# Fitting a minibinder to ribosomal protein bL12

The binder covers a largely helical surface of the large ribosomal subunit protein bL12, where exposed hydrophobic side chains lie among charged ones. The starting design is a helical minibinder of 94 residues. All structures and binding outcomes here are computed, not measured.

Target sequence: MEGMVKIIEQMSVLELSELVKVLEDRFGVSAAPAVAAVAAAGAPGAGAGAEEEKSVFDVILTDIGPKKINVIKEVRALTSLGLKEAKDLVEAAPKEVKTELPKEEAEKMKKQLEAAGAKVELK

Starting design: SYYYAYRFRRYQAAVNAIEATIRRLAPNLDIEGIAEMLLEIIEFFQERYGEKATERLYREMFKLYDKAKAENMSKDEIIKEFTKELRRFFRRLQ

The two are predicted to dock like this:
């Protein structure tokens, strides 16, 4: 019983200030609500690939692991998908996240998704 | 007893402060940005209380997101609904 009360008390003091700081850092651009016209429009290019065998890779999310929310956030950052689409992709694993990426970009994406707790294959 | 009453008041103040923060940041965010902020809050609690404890909050947030897009809910309505789920989350921690 007391352990749970202590957790709640710590949560209301330290957690609150940490959470507020995180939200301000991520969403409180420069005096709050002013201007931040952030172009989040990723431009999905026309994928024109003349490839010489394995010069480009598909990034396959094979297992989402224990931190689904972190994986969703990374998929959104990496793909510019909307929140619903990223959630649906992650929950549909195994699923392609991106296709026909240069090796260096595919490895970066793999590392980022693995850091979030997912398992990823390059094909 | 006294612990339960004290604990209840403590997390209500925390929920109110979180809601106030959301309302302060929301005016310059669209629905996608607000949903991103709500997901950040859930991630914050997942890191501290684990995925099992936050799974319902996560699920209900995405139901709210789907509803908000389908029904063109106002920001105020979205925030009110999430705040209700946040209160339920804290109650379940006890």

At the outset, binder helix 1 lies along target Leu16, Leu19, Leu23 and Phe27. Helix 2 spans that stretch and the region around target Ile69 and Lys73, while helix 3 reaches target Leu83 and Lys87. Each mutant is made from, and compared with, the working design, meaning the best one so far. Substitutions always refer to the binder.

## 1. L25M

Problem: What does L25M do in helix 1?

Solution: It is predicted to be harmless, with no gain, so Leu25 stays. Leucine rests against target Leu23 and Phe27, whereas methionine meets Glu24 and Phe27. Either hydrophobic side chain seems able to cover the aromatic ring.

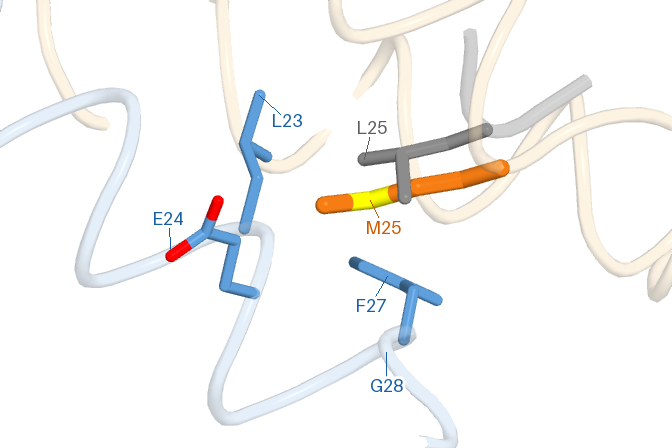
L25M near target Leu23, Glu24 and Phe27, with the old side chain gray, the new one orange and target residues blue. These views use one predicted model apiece and draw its polar contacts as dashes; some don't hold up in repeat predictions, and the text doesn't count them.

## 2. E40D

Problem: How does E40D, in helix 2, fare?

Solution: The substitution is predicted to be helpful and joins the working design. Aspartate keeps glutamate's salt bridges to target Arg26 and Lys73 and its contact with Phe27, but no longer reaches Val22 or Leu23. The shorter acid may hold its charge between the basic residues without pushing into their hydrophobic surroundings.

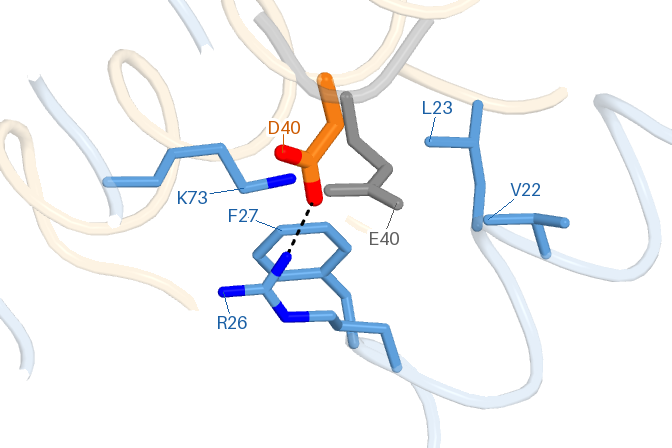
E40D among target Val22, Leu23, Arg26, Phe27 and Lys73.

## 3. Y6F/D40N

Problem: What follows from Y6F/D40N, in helices 1 and 2?

Solution: The pair is predicted to be harmful and is dropped. Phe6 lacks the hydroxyl of tyrosine and loses the hydrogen bond to target Glu9. Neutral Asn40 hydrogen-bonds to target Lys73 but cannot form salt bridges with it or Arg26. Either loss could be responsible.

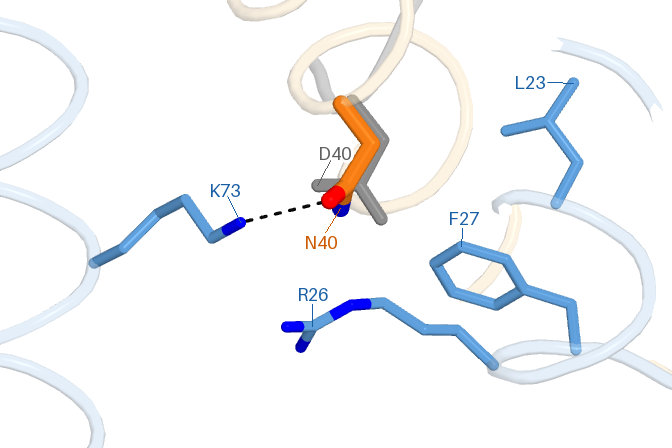
D40N beside target Arg26, Phe27 and Lys73.

## 4. D40V

Problem: What is the effect of D40V?

Solution: This mutant is predicted to be harmful, so Asp40 remains. Valine touches target Leu23, Arg26 and Phe27, but the salt bridges to Arg26 and Lys73 vanish and the binder shifts position. Hydrophobic contact apparently cannot replace charge pairing here.

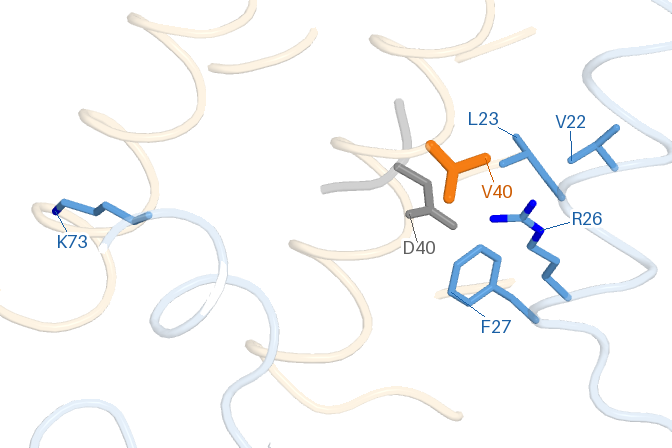
D40V near target Leu23, Arg26, Phe27 and Lys73.

## 5. I42L

Problem: How does I42L affect the design?

Solution: It is predicted to be helpful and is carried forward. Isoleucine sits against target Ile69, which leucine only grazes. Meanwhile, binder Glu43 trades contact with Ile69 for a hydrogen bond to target Asn70, and binder Phe44 and Phe45 reach target Met11. The benefit may be indirect, with leucine letting helix 2 settle differently.

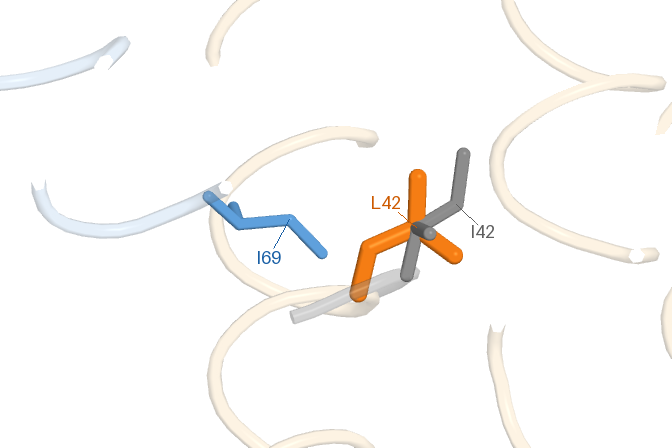
I42L next to target Ile69.

## 6. A14V

Problem: What happens with A14V in helix 1?

Solution: The prediction is harmless but no better, and Ala14 stays. Alanine only brushes target Met11 and Leu16, while the larger valine makes firmer contact with Met11. That small hydrophobic addition seems to matter little.

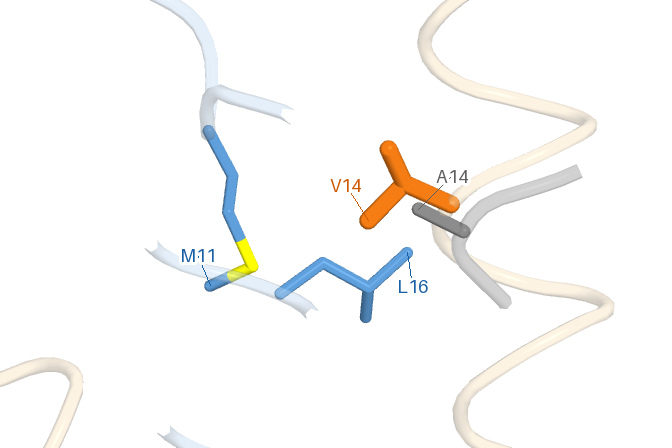
A14V near target Met11 and Leu16.

## 7. D40V

Problem: How does D40V fare with Leu42 present?

Solution: It is predicted to be very harmful and is discarded. Valine lies against target Leu23 and Phe27, again forfeiting the salt bridges to Arg26 and Lys73. Losses in both backgrounds suggest that these positive side chains need an acidic partner.

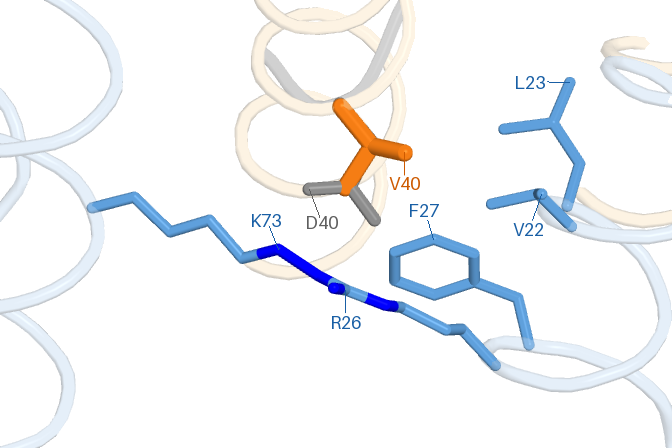
D40V with target Leu23, Arg26, Phe27 and Lys73.

## 8. I18M/D40Y

Problem: What comes of combining I18M/D40Y?

Solution: Together they are predicted to be very harmful, and neither is kept. Met18 retains isoleucine's contact with target Leu19 but loses Leu16. Tyr40 lies against target Arg26, Phe27 and Lys73, offering a hydrogen bond to Arg26 in place of the salt bridges. The missing charge is a plausible cause, though Met18 may contribute.

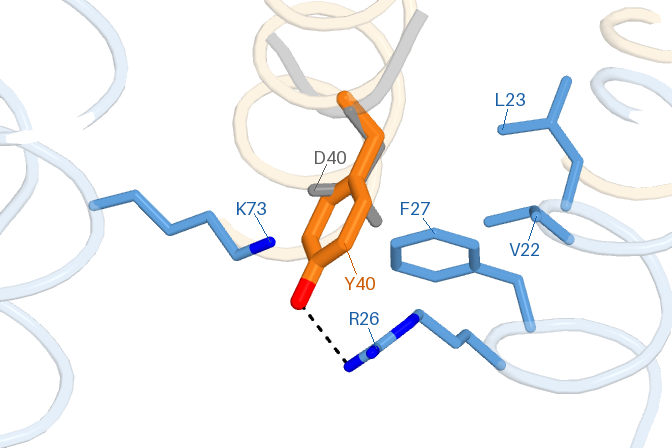
D40Y among target Arg26, Phe27 and Lys73.

## 9. R48Y

Problem: What does R48Y do, late in helix 2?

Solution: The change is predicted to be harmless, without improving anything, so Arg48 remains. Tyrosine still leans on target Glu15 but gives up arginine's salt bridge to it and a hydrogen bond to the Glu9 backbone. These polar links appear dispensable, perhaps because water competes for them.

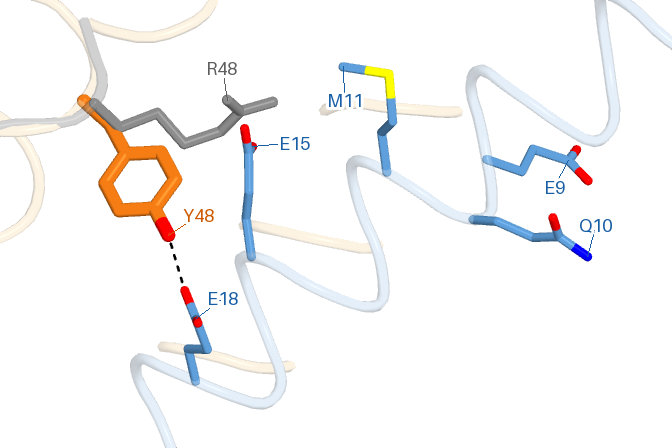
R48Y near target Glu9 and Glu15.

## 10. E47N/E51Q

Problem: How does E47N/E51Q fare, where helix 2 gives way to helix 3?

Solution: The pair is predicted to be helpful, and both enter the working design. Glu47 hydrogen-bonds to target Asn70, whereas Asn47 only skims Lys67 and Asn70. Gln51 exchanges glutamate's salt bridge with target Lys68 for a hydrogen bond to its backbone, and adds contact with Pro66. A neutral amide can donate hydrogen bonds as well as accept them, which may suit this target loop, but neither substitution can be credited alone.

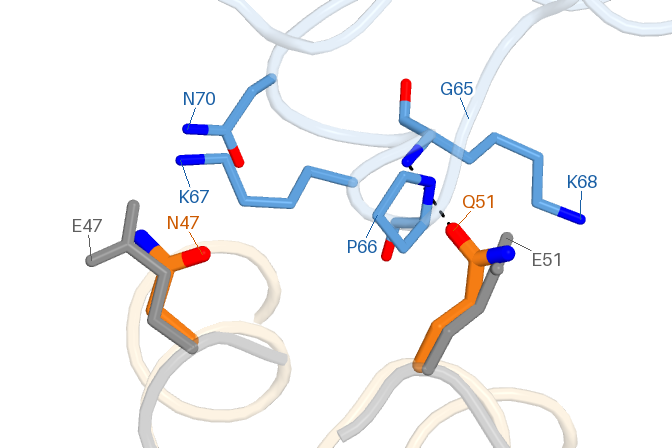
E47N/E51Q beside target Pro66, Lys67, Lys68 and Asn70.

## 11. A14V

Problem: What does A14V do alongside Asn47 and Gln51?

Solution: Once more it is predicted to be harmless, with no advantage, and is left out. Valine reaches target Met11, where alanine merely grazes Leu16. Extra bulk here again appears unimportant.

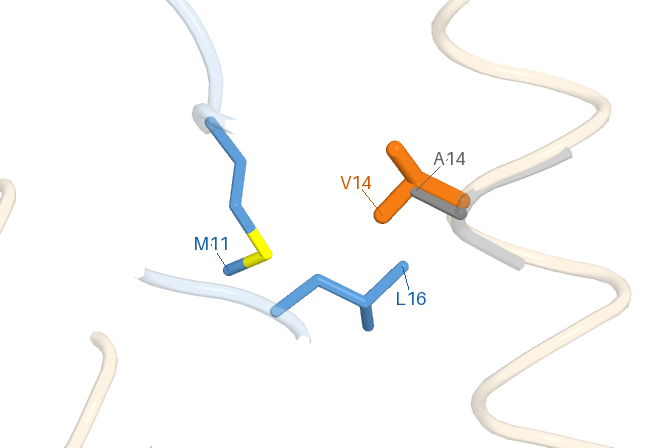
A14V with target Met11 and Leu16.

## 12. A35F

Problem: What is the result of A35F in helix 2?

Solution: The mutant is predicted to be harmless but no improvement, so Ala35 stays. Like alanine, phenylalanine has only marginal contact with target Leu83. The ring probably finds no pocket to fill.

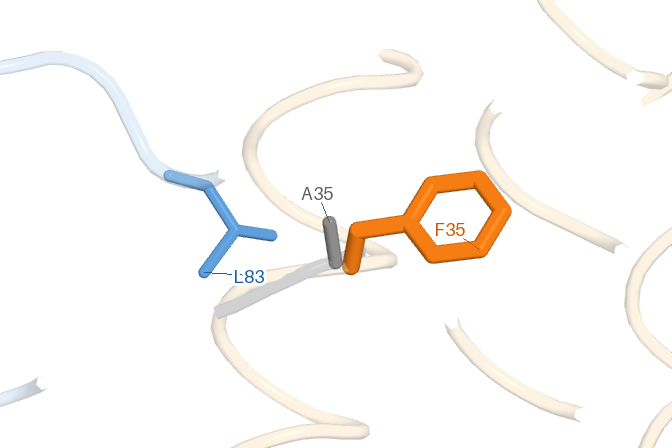
A35F near target Leu83.

## 13. L29I

Problem: How does L29I fare in the loop after helix 1?

Solution: This swap is predicted to be harmless, leaving the working design unchanged. Leucine and isoleucine both rest on target Phe27, so the position of the branch seems to matter little.

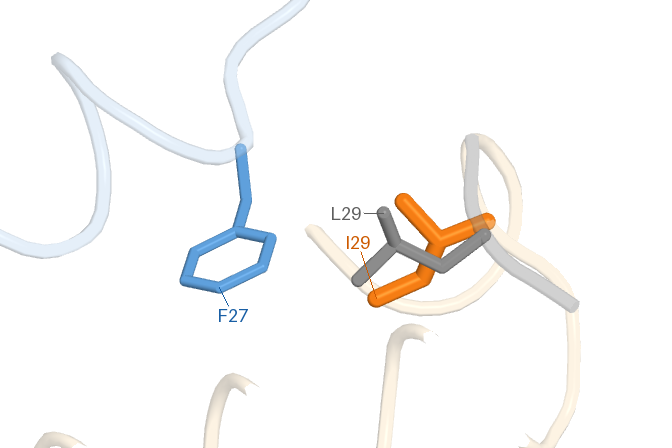
L29I next to target Phe27.

## 14. L39Y

Problem: What does L39Y do in helix 2?

Solution: It is predicted to be harmful, and Leu39 is retained. Leucine fits against target Ile69 and Lys73. Tyrosine keeps Ile69, hydrogen-bonds to its backbone and reaches Ile72 and Leu83, but leaves Lys73. Binder Glu43 also loses its hydrogen bond to target Asn70. The ring may disturb a close fit despite its new contacts.

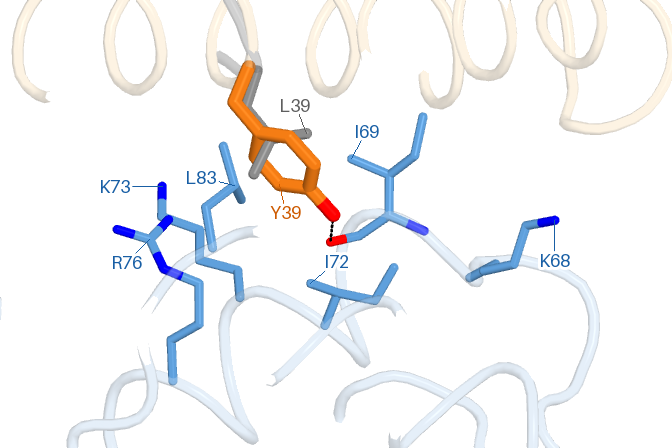
L39Y among target Ile69, Ile72, Lys73 and Leu83.

## 15. R24Y/D40G

Problem: What follows from R24Y/D40G?

Solution: The combination is predicted to be harmful and is set aside. Binder Arg24's salt bridge to target Glu24 disappears, as do Asp40's to target Arg26 and Lys73. Neither replacement keeps a stable contact with the target, and glycine may also loosen the helix. The share due to each is unknown.

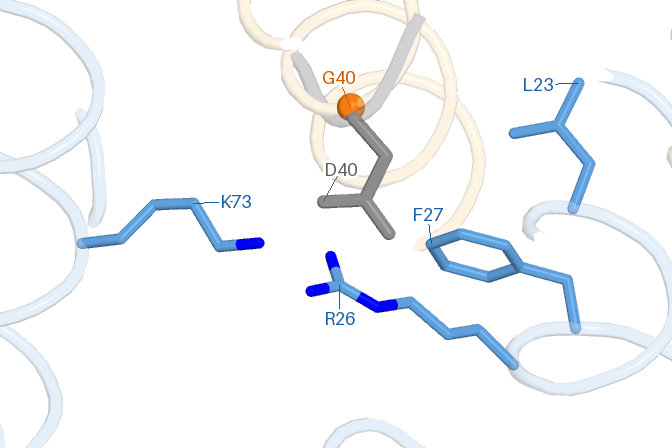
D40G near target Arg26, Phe27 and Lys73.

## 16. Q46R

Problem: How does Q46R, in helix 2, fare?

Solution: Arginine is predicted to be very harmful, so Gln46 stays. Glutamine hydrogen-bonds to target Asn70 and the backbone of Lys68 and Ile69. Arginine still touches Lys67 and Ile69 but replaces that network with a bond to the Pro66 backbone. It is probably too long for the site, and nearby target lysines may repel it.

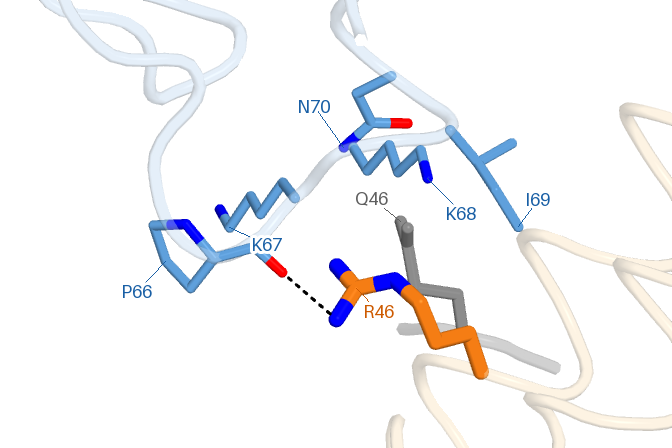
Q46R beside target Pro66, Lys67, Lys68, Ile69 and Asn70.

## 17. M37W/Y49F

Problem: What happens with M37W/Y49F, both in helix 2?

Solution: The prediction is very harmful, and both are dropped. Trp37 touches target Phe27, as methionine does, but the binder shifts and its Glu36 and Asp40 lose that ring. Phe49 gives up tyrosine's faint contact with target Glu9, Gln10 and Met11. Crowding by tryptophan is plausible, though the pair leaves the cause unresolved.

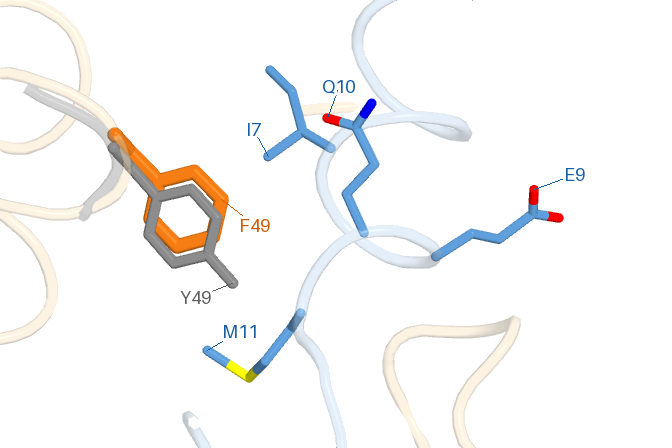
Y49F near target Glu9, Gln10 and Met11.

## 18. D40W/F44E

Problem: What is the effect of D40W/F44E?

Solution: This mutant is predicted to be very harmful and goes no further. Trp40 spreads over target Val22, Arg26, Phe27 and Lys73 without salt bridges. Phe44 covers target Met11, Glu15, Glu18 and Leu19, of which Glu44 retains only Leu19. Lost charge pairing, lost aromatic cover and a new acid near target glutamates could all contribute.

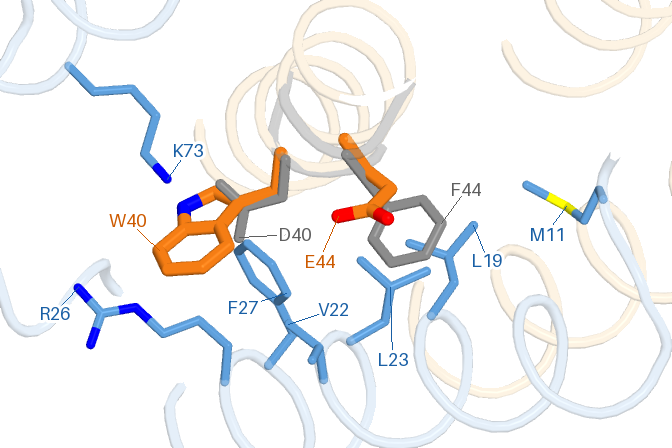
D40W/F44E with target Met11, Leu19, Arg26, Phe27 and Lys73.

## 19. Q46D

Problem: How does Q46D fare?

Solution: Aspartate is predicted to be harmful, so glutamine is kept. Asp46 touches target Ile69 but makes none of glutamine's hydrogen bonds, and binder Gln51 loses target Pro66. Since both an acid and a base fare worse here, the amide's reach and bonding pattern probably matter more than charge.

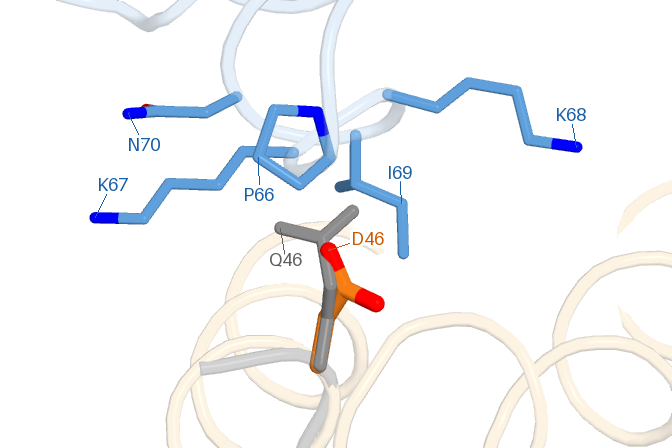
Q46D beside target Pro66, Lys68, Ile69 and Asn70.

## The resulting design

The best design overall is mutant 10, carrying E40D/I42L/E47N/E51Q. It is predicted to bind far better than the starting design, and its interface is modelled with confidence.

Final design: SYYYAYRFRRYQAAVNAIEATIRRLAPNLDIEGIAEMLLDILEFFQNRYGQKATERLYREMFKLYDKAKAENMSKDEIIKEFTKELRRFFRRLQ

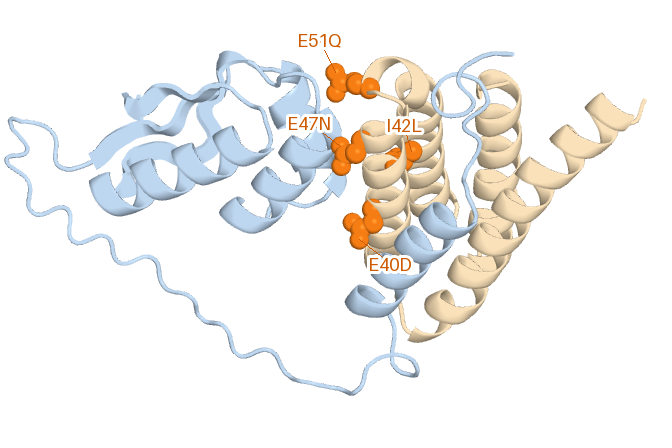
The final complex, with the target pale blue, the binder pale orange and side chains that differ from the start as orange spheres.

## What this target wants

The predictions favor a short acid at binder position 40, pairing with target Arg26 and Lys73, and glutamine at 46, bonding to target Asn70 and the neighboring backbone. They also favor leucine at 39 and 42, near target Ile69, and Asn47 with Gln51 as a pair.

Hydrophobic contacts carry much of the remaining modelled interface. Binder Ile18, Leu25, Leu29, Met37, Ile41 and Phe44 cover the target stretch from Met11 to Phe27. Binder Tyr58 and Phe62 cover the patch around target Ile72, Leu83 and Lys87, though they were never varied. The substitutions tried at binder positions 14, 25, 29, 35 and 48 make little predicted difference.

The predictions argue against removing the charge at 40, placing arginine or aspartate at 46, or putting tyrosine at 39. Tryptophan at 37 and glutamate at 44 are also suspect, though each appears only with another substitution. Overall, they favor well-placed polar groups and side chains of fitting size over added bulk.